A protein surface that mixes greasy side chains with charged and polar ones poses an awkward problem. Covering the greasy parts is rewarding, but every polar group stripped of its water needs a new partner. That was the problem for a 74-residue miniprotein binder facing a BLUF domain-containing protein from Sphingomonas.

Here is the target: MIGAGRGTLHQIIFSSRAARCLSSDDIWLLCDRSWQRNAAEQVTGLFLCDGARFLCALEGERKVVENTFARIMSDGRHFGVDILSRRDVRHREFDRSPMSCLLFQDHAGVANVLDSVKSSVANLTDIKSRAYFIGFAKFLR

And here is the starting binder: PEEEVEKALREIAKKYGARFEKIGDIYVISIPDDRKLNQELFRDVMKVAPNGIKLLSRRDGLFIIRIKLSPSDL

Computed backbone of the complex, before any changes:
Amino acid sequence: MIGAGRGTLHQIIFSSRAARCLSSDDIWLLCDRSWQRNAAEQVTGLFLCDGARFLCALEGERKVVENTFARIMSDGRHFGVDILSRRDVRHREFDRSPMSCLLFQDHAGVANVLDSVKSSVANLTDIKSRAYFIGFAKFLR
Amino acid sequence: PEEEVEKALREIAKKYGARFEKIGDIYVISIPDDRKLNQELFRDVMKVAPNGIKLLSRRDGLFIIRIKLSPSDL
Repeated sequence: MIGAGRGTLHQIIFSSRAARCLSSDDIWLLCDRSWQRNAAEQVTGLFLCDGARFLCALEGERKVVENTFARIMSDGRHFGVDILSRRDVRHREFDRSPMSCLLFQDHAGVANVLDSVKSSVANLTDIKSRAYFIGFAKFLR
Repeated sequence: PEEEVEKALREIAKKYGARFEKIGDIYVISIPDDRKLNQELFRDVMKVAPNGIKLLSRRDGLFIIRIKLSPSDL
């Protein structure tokens, strides 16, 4: 699975909007799906949710990441998918541990959560994308 | 107010044999990673602090929930 040649890792960063208020089961399902893909397909990344909006990074083998993104795009629980970055990377830029799910339900920029976000994106080389994640963590609606 | 919610979180941790830590104003509950138990723990914490869950992660064989109570949880 790992590193079969040139441009072996692919990264998609996108935002979207929840189609309706998320129940606790909806939140769990989103996190659980992400973790299962990590366990099965060596996908890393970061998932941020503020109850109304999502910001997500997927990173891994190109075909896997594109298939995962296609499934996400067809999910009726959200809409308005906006691709913020889609590129190949030479090395993992996101944590190799299972994907973290950060839930920002009623606070802007909780300091310890913001530190987790900064750590998670520390190796993200695209400055604009890093600003999207940090900005999301600082500004909850 | 906060003591009542903290007590409830400690009872939840006891129910699962979880490690329970309070670091400043952050509560950390962790169990050995098990998909079914992870979901049950998440549901129980959501009942007590529905607006407090700030981080869900699976790392190093553990499932970890970090909680910072919001005014609406108190």

All the structures and binding effects I describe came from calculation, not experiment. In each round a script changed the parent, meaning the best binder so far. The starting parent had no reliably modelled position on the target, so its residues had no contacts to speak of.

We began with Phe42→Leu/Arg59→Ala, in the binder's second helix and third strand. The predicted outcome was a loss of affinity. Trimming an aromatic ring and removing a charge left the binder still unplaced, with no contacts to explain the decline.

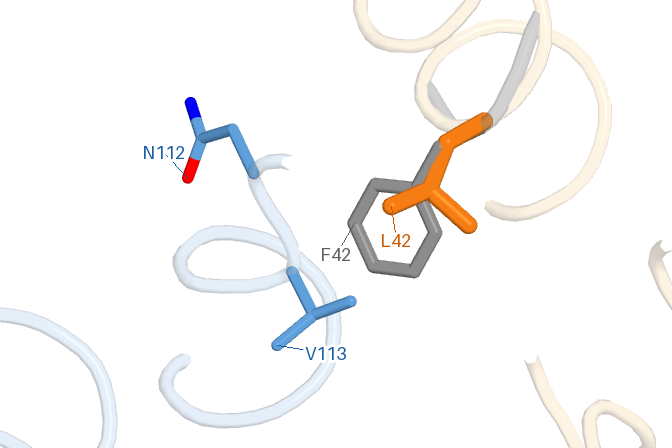
Phe42→Leu with target Asn112 and Val113; in the close-ups, old side chains are gray, new ones orange and target residues blue. These views use one predicted model apiece and draw its polar contacts as dashes; the text counts only contacts that most of the models share.

Next came Lys54→Gln/Leu56→Ala, both in the third strand. The computed verdict was that binding worsened. The strand gave up a charge and some hydrophobic bulk, but without a dependable complex I cannot say which mattered.

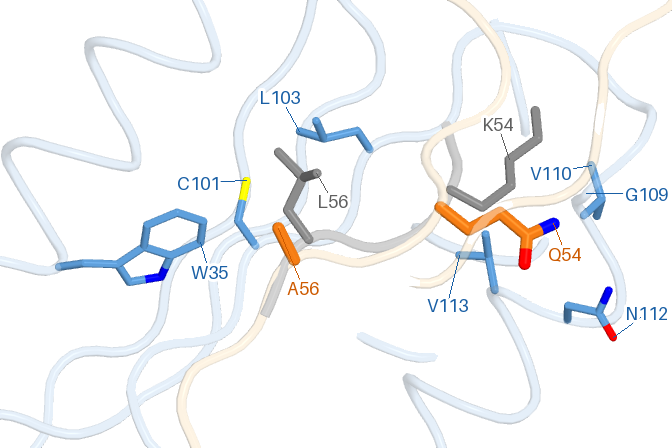
Lys54→Gln/Leu56→Ala with target Trp35, Cys101 and Leu103.

Round three tried Leu55→Asn/Leu56→Val on the same strand. With these changes, the target was predicted to find the binder a looser partner. Again no trustworthy arrangement emerged, though losing greasy surface may have hurt.

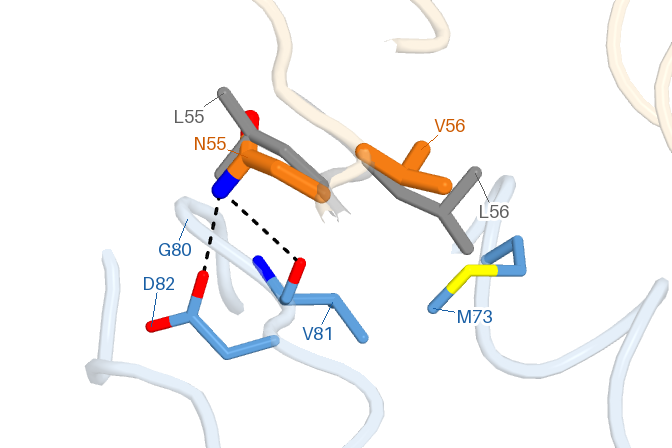
Leu55→Asn/Leu56→Val with target Met73, Val81 and Asp82.

Round four stayed on that strand with Ile53→Val/Ser57→Gln. Compared with the parent, this binder showed a predicted gain in affinity, and it became the new parent. A credible complex now appeared, with Val53 grazing the target's Leu103 and Gln57 brushing its Trp35, Ser100 and Ser116. Glutamine's longer reach may have helped, but such light contacts explain little.

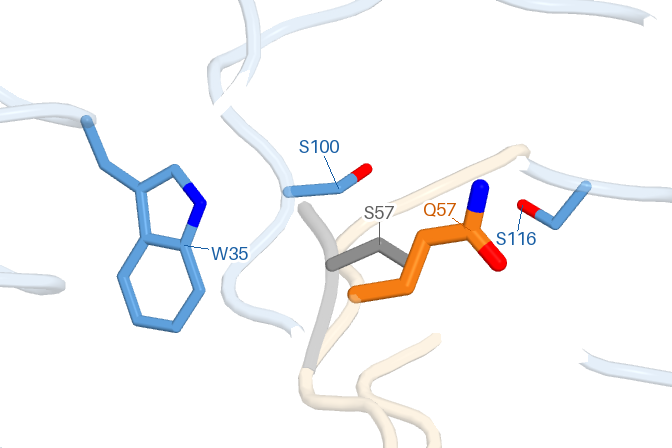
Ser57→Gln with target Trp35, Ser100 and Ser116.

Then came Phe42→Tyr/Lys54→Leu. Phe42 had rested against the target's Ser24 and Trp28, while Lys54 paired backbone to backbone with its Leu103. The computed effect was strongly favorable, and both changes were carried forward. The binder shifted, and Tyr42 kept the old contacts, reached Leu103 and hydrogen-bonded to the backbone of Ser24. Leu54 preserved the strand pairing, and Val53 settled against target Leu102 and Val113, though binder Met46 and Arg66 lost contacts. The added hydroxyl and a greasier strand could each have contributed.

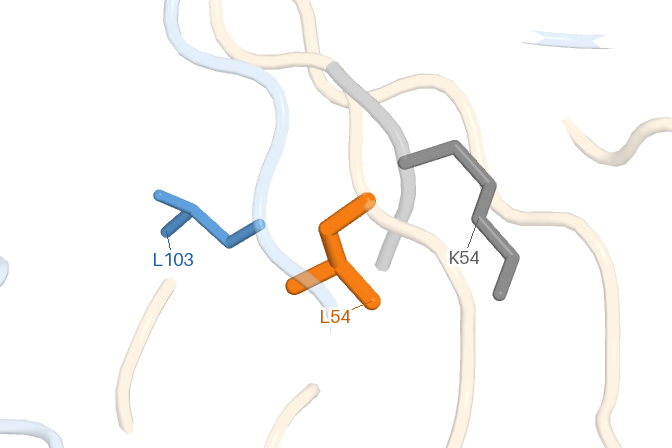
Lys54→Leu with target Leu103.

Round six made a single loop change, Ser72→Thr, where the serine had hydrogen-bonded to the target's Asp106. The prediction was a drop in affinity. The binder docked differently, with Thr72 against target Ser97 and Pro98. Threonine keeps a hydroxyl, so its extra methyl may have been awkward here, although that hardly explains the whole rearrangement.

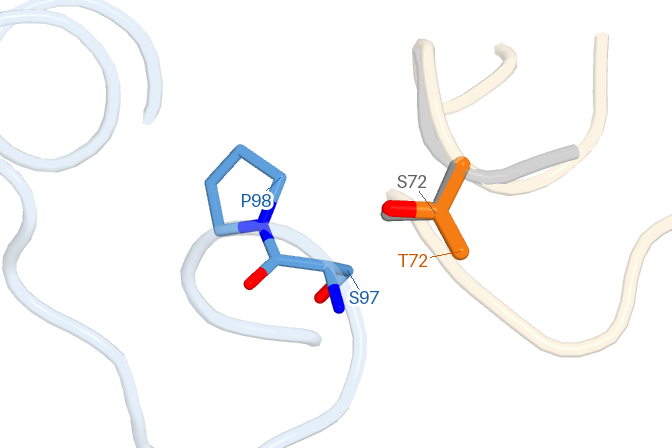
Ser72→Thr with target Ser97 and Pro98.

We returned to the strand with Leu56→Pro/Gln57→Trp. Leu56 had nestled among the target's Trp28, Trp35 and Leu103 and paired with the backbone of Cys101; Gln57 had hydrogen-bonded to its Asp95 and Ser100. Modelled binding worsened sharply, and the binder could no longer be placed reliably. Proline lacks the amide hydrogen used in strand pairing, a likely culprit, though tryptophan's bulk could also have interfered.

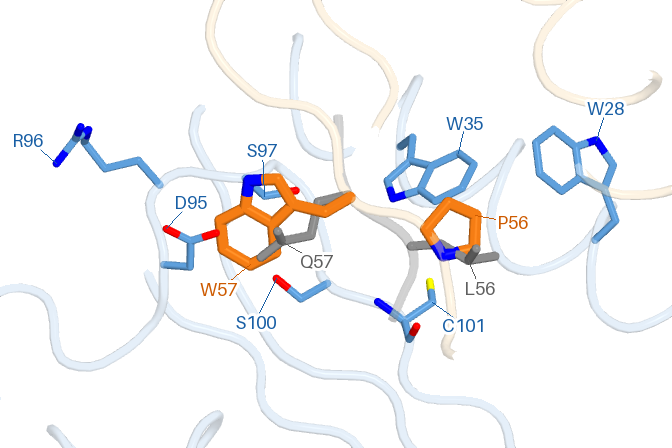
Leu56→Pro/Gln57→Trp with target Trp28, Trp35, Asp95, Ser100 and Cys101.

Round eight was Tyr42→Leu/Ser72→Glu, replacing the ring that touched target Ser24, Trp28 and Leu103 and the hydroxyl bonded to Asp106. The target was expected to find this a much looser partner. The binder slid, putting Leu42 by target Asn112 and Glu72 by Ser97 and Pro98, and its Leu56 left Trp28. Losing the ring may have loosened the helix, or the new acid may have been repelled by Asp106.

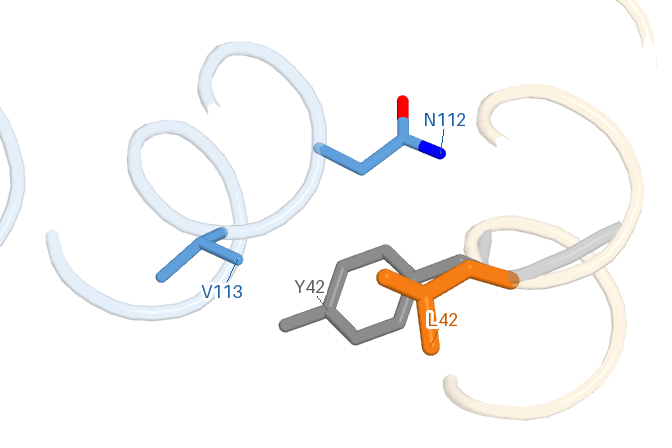
Tyr42→Leu with target Asn112 and Val113.

Next was Arg43→Tyr/Leu55→Ala. Arg43, on the second helix, had formed a salt bridge with the target's Asp25, and Leu55 had lain against its Ser100 and Leu102. Relative to the parent, predicted affinity fell steeply. Tyr43 hydrogen-bonded to Asp25 and touched Ser24 and Trp28, but Ala55 only skimmed Cys101 and Leu102, and the binder shifted. The tyrosine's new contacts apparently could not repay the lost charge pairing and hydrophobic cover.

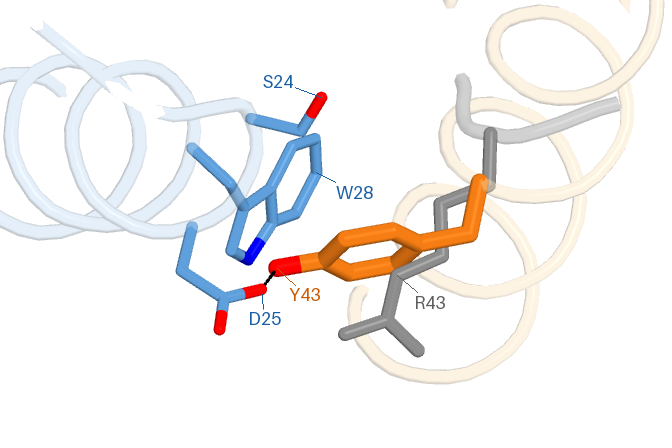
Arg43→Tyr with target Ser24, Asp25 and Trp28.

Round ten brought Tyr42→His/Ser70→Asp, changing that same tyrosine and a loop serine hydrogen-bonded to the target's Asp106. The computed effect was essentially nil, and the parent stayed. His42 touched only target Trp28, while Asp70 bonded to the backbone of Gly109 and the binder's Asn51 and Ser72 let go of Asp106. Perhaps a ring against Trp28 was enough, or perhaps the two changes offset each other.

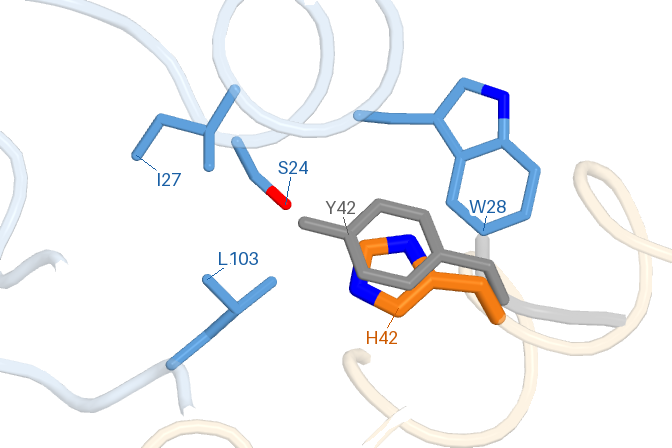
Tyr42→His with target Ser24, Ile27, Trp28 and Leu103.

Then we had Leu55→Pro/Gln57→Tyr. The leucine had covered target Ser100 and Leu102, and the glutamine had bonded to Asp95 and Ser100. The predicted result was a large loss of affinity, with no convincing complex. Proline probably distorted the pairing strand, but as in round seven it arrived alongside an aromatic residue at 57, so the blame cannot be divided.

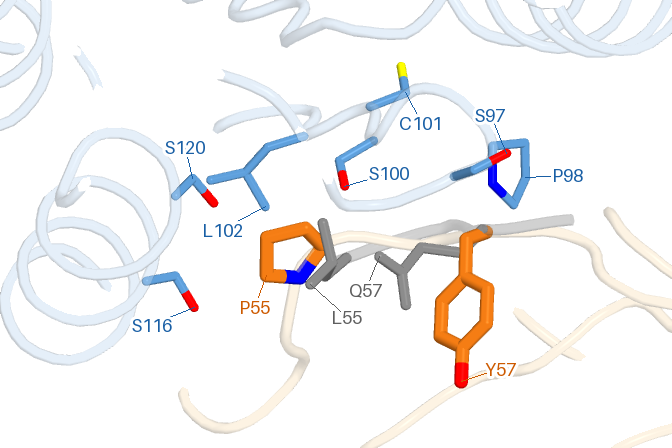
Leu55→Pro/Gln57→Tyr with target Ser100, Cys101 and Leu102.

Round twelve, Tyr42→Phe/Gln57→Thr, removed the hydroxyl bonded to the target's Ser24 and shortened the side chain reaching its Asp95 and Ser100. The computed verdict was weaker binding. In a different docking, Phe42 lay against target Asn112 and Val113, and Thr57 just reached Ser24. Those hydrogen bonds may together have helped orient the binder; a ring at 42 did not by itself hold it in place.

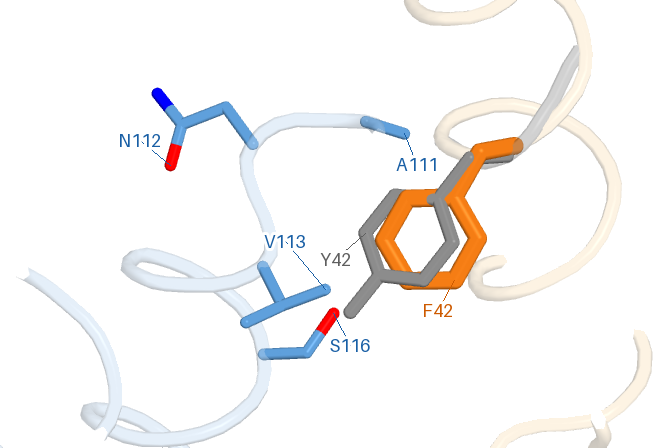
Tyr42→Phe with target Ala111, Asn112, Val113 and Ser116.

Round thirteen tried Tyr42→Leu/Ser72→Tyr, again at the residues facing target Trp28 and Asp106, respectively. This was predicted to make a far looser partner, and no reliable placement was found. Leucine at 42 had now accompanied a decline each time it appeared, which suggested a preference for a ring, although it was never tested alone.

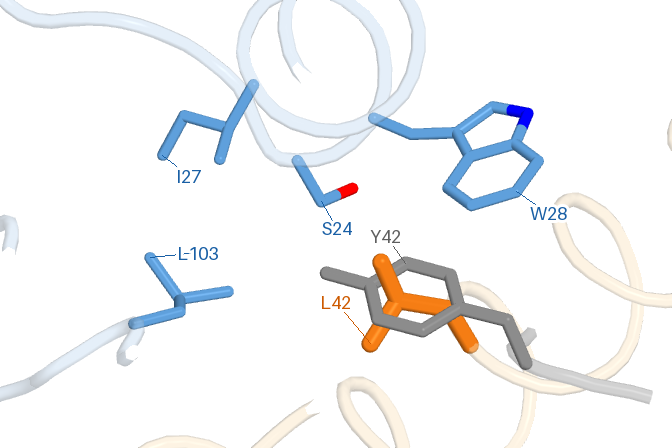
Tyr42→Leu with target Ser24, Ile27, Trp28 and Leu103.

Next came Arg58→Phe on its own. This strand arginine had leaned on the target's Trp35 while its backbone hydrogen-bonded to Ser97. Against the parent, the variant showed a large predicted loss of affinity, and the model could not settle on a complex. Phenylalanine offers the same backbone, so the side chain presumably mattered. Arginine can lay its flexible chain and positive charge against a tryptophan, which a rigid, neutral ring may have failed to imitate.

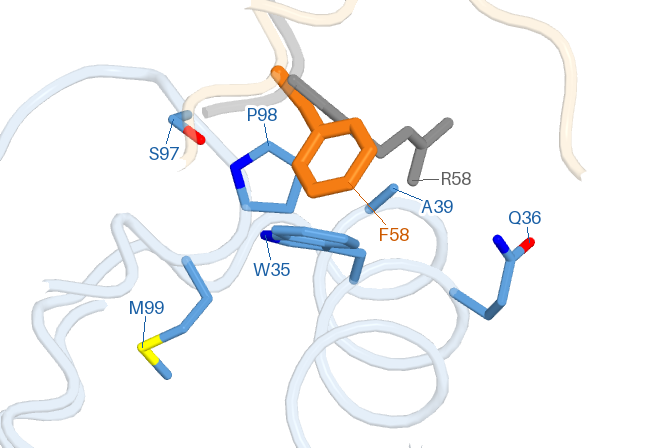
Arg58→Phe with target Trp35, Gln36, Ser97 and Pro98.

Round fifteen was Arg35→Lys/Leu55→Ala. The binder's helical Arg35 had made a salt bridge to target Asp32 and touched Gln36, and Leu55 had covered Ser100 and Leu102. The modelled effect on binding was strongly unfavorable. Lys35 kept the bridge but lost Gln36, Ala55 scarcely reached Cys101 and Leu102, and the binder's Tyr42 lost its packing against Ser24 and Leu103. With the charge preserved, suspicion fell mainly on the alanine, echoing round nine.

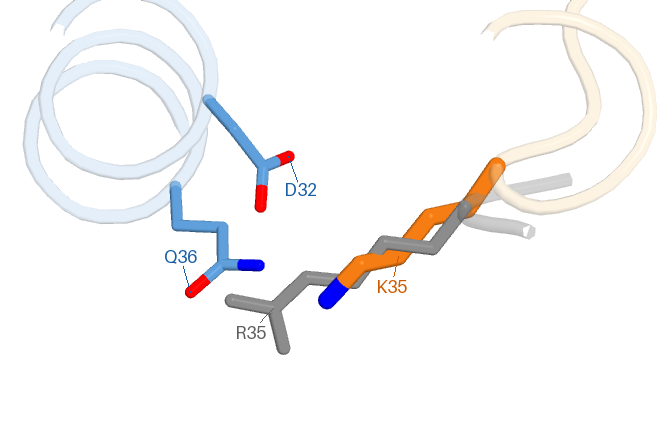
Arg35→Lys with target Asp32 and Gln36.

Then came Gln39→Arg, at a position in the second helix that lay against the target's Trp28. The predicted outcome was a large gain of affinity, and this became the parent. Arg39 still touched Trp28. Elsewhere the binder's Asn51 and Ser70 moved from target Asp106 to His107, Ser72 released Asp106, and Gln57 reached Ser97. A positive charge plausibly suited a tryptophan on a helix bearing Asp25 and Asp32, but Arg39 formed no salt bridge, and the contacts alone do not explain so large a gain.

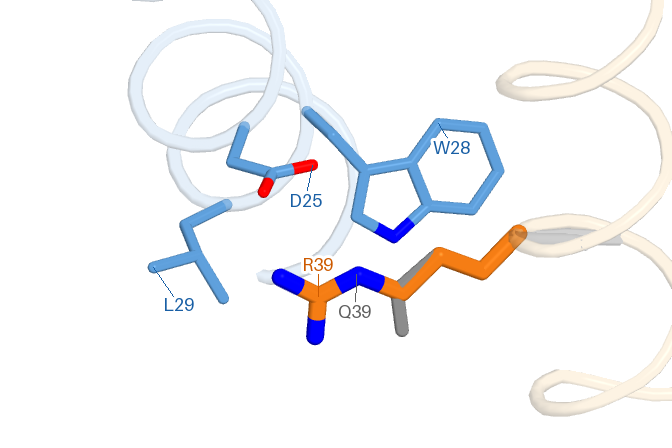
Gln39→Arg with target Asp25, Trp28 and Leu29.

Round seventeen tried Arg35→Glu/Leu55→Ala, altering the binder's links to target Asp32 and Gln36 and to Ser100 and Leu102. Computed binding worsened greatly. Unlike the lysine version, made from the earlier parent, this one yielded no credible complex. An acid facing Asp32 would be repelled, which probably compounded the loss of the leucine.

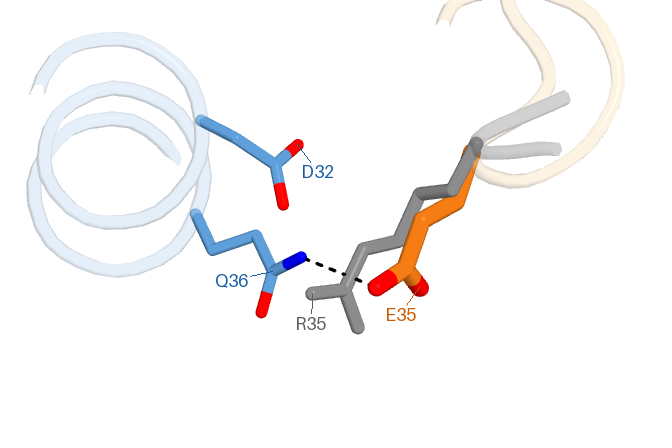
Arg35→Glu with target Asp32 and Gln36.

Next was Lys68→Arg in the fourth strand, where lysine had touched the target's Asn112 and formed a salt bridge with Asp115. The target was expected to find this a virtually unchanged partner, so the lysine stayed. Arg68 kept the Asn112 contact and exchanged the bridge for a hydrogen bond to Ser116, apparently an even trade.

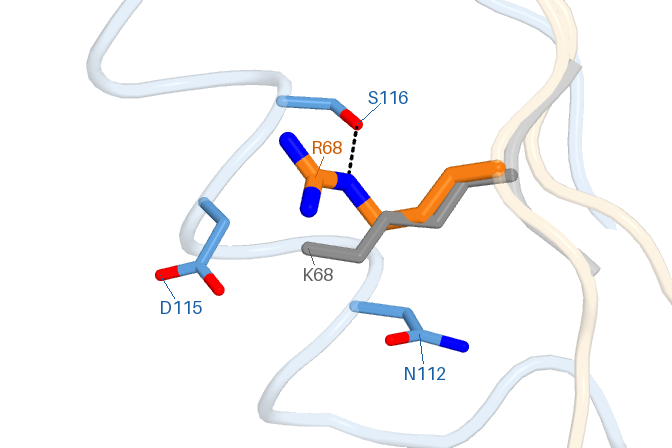
Lys68→Arg with target Asn112, Asp115 and Ser116.

Round nineteen was Asn38→Leu/Leu56→Phe. Both residues had touched the target's Trp28, and Leu56 also met Trp35 and Leu103 and paired with Cys101. Compared with the parent, predicted affinity was far lower. Leu38 still touched Trp28, while Phe56 lost it but kept the other contacts. Even a new salt bridge from binder Arg59 to target Asp95 did not compensate. The ring may have fitted poorly where leucine had sat, though the change at 38 could share the blame.

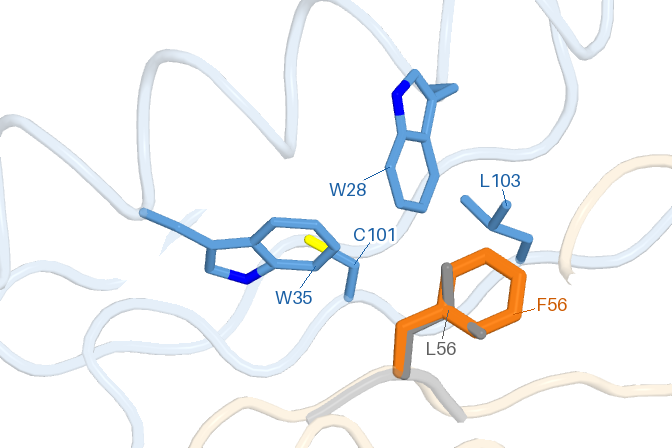
Leu56→Phe with target Trp28, Trp35, Cys101 and Leu103.

The best design was therefore the one from round sixteen, carrying Gln39→Arg/Phe42→Tyr/Ile53→Val/Lys54→Leu/Ser57→Gln. It had a confidently modelled interface and was predicted to bind far better than the start.

Here is its sequence: PEEEVEKALREIAKKYGARFEKIGDIYVISIPDDRKLNRELYRDVMKVAPNGVLLLQRRDGLFIIRIKLSPSDL

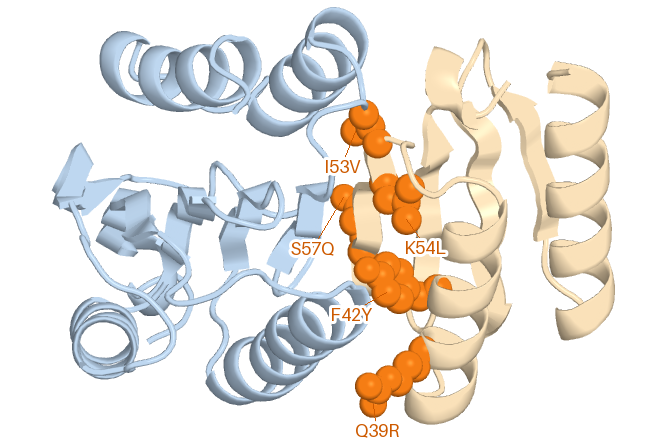
The final complex, with the target pale blue, the binder pale orange and side chains that differ from the start as orange spheres.

So what does this target want? The predictions favor a binder strand whose backbone, at positions 54 and 56, pairs with the target's Leu103 and Cys101. They favor aliphatic side chains along it, with Val53 and Leu55 covering target Leu102 and Leu56 fitting between the two tryptophans, followed by a polar Gln57 for target Ser100 and Arg58 against target Trp35.

On the binder's helix, they favor Arg39 and a ring at 42 against target Trp28, with tyrosine the best-supported ring and histidine apparently tolerated. Positive charges at binder positions 35 and 43 meet the target's Asp32 and Asp25, and either lysine or arginine serves at 68.

They argue against phenylalanine at binder position 58 and threonine at 72, each tested alone. With less certainty, because these came in pairs, they also argue against proline in the pairing strand, alanine at 55, a smaller or bulkier residue at 56, aromatics at 57, leucine at 42 and an acid at 35.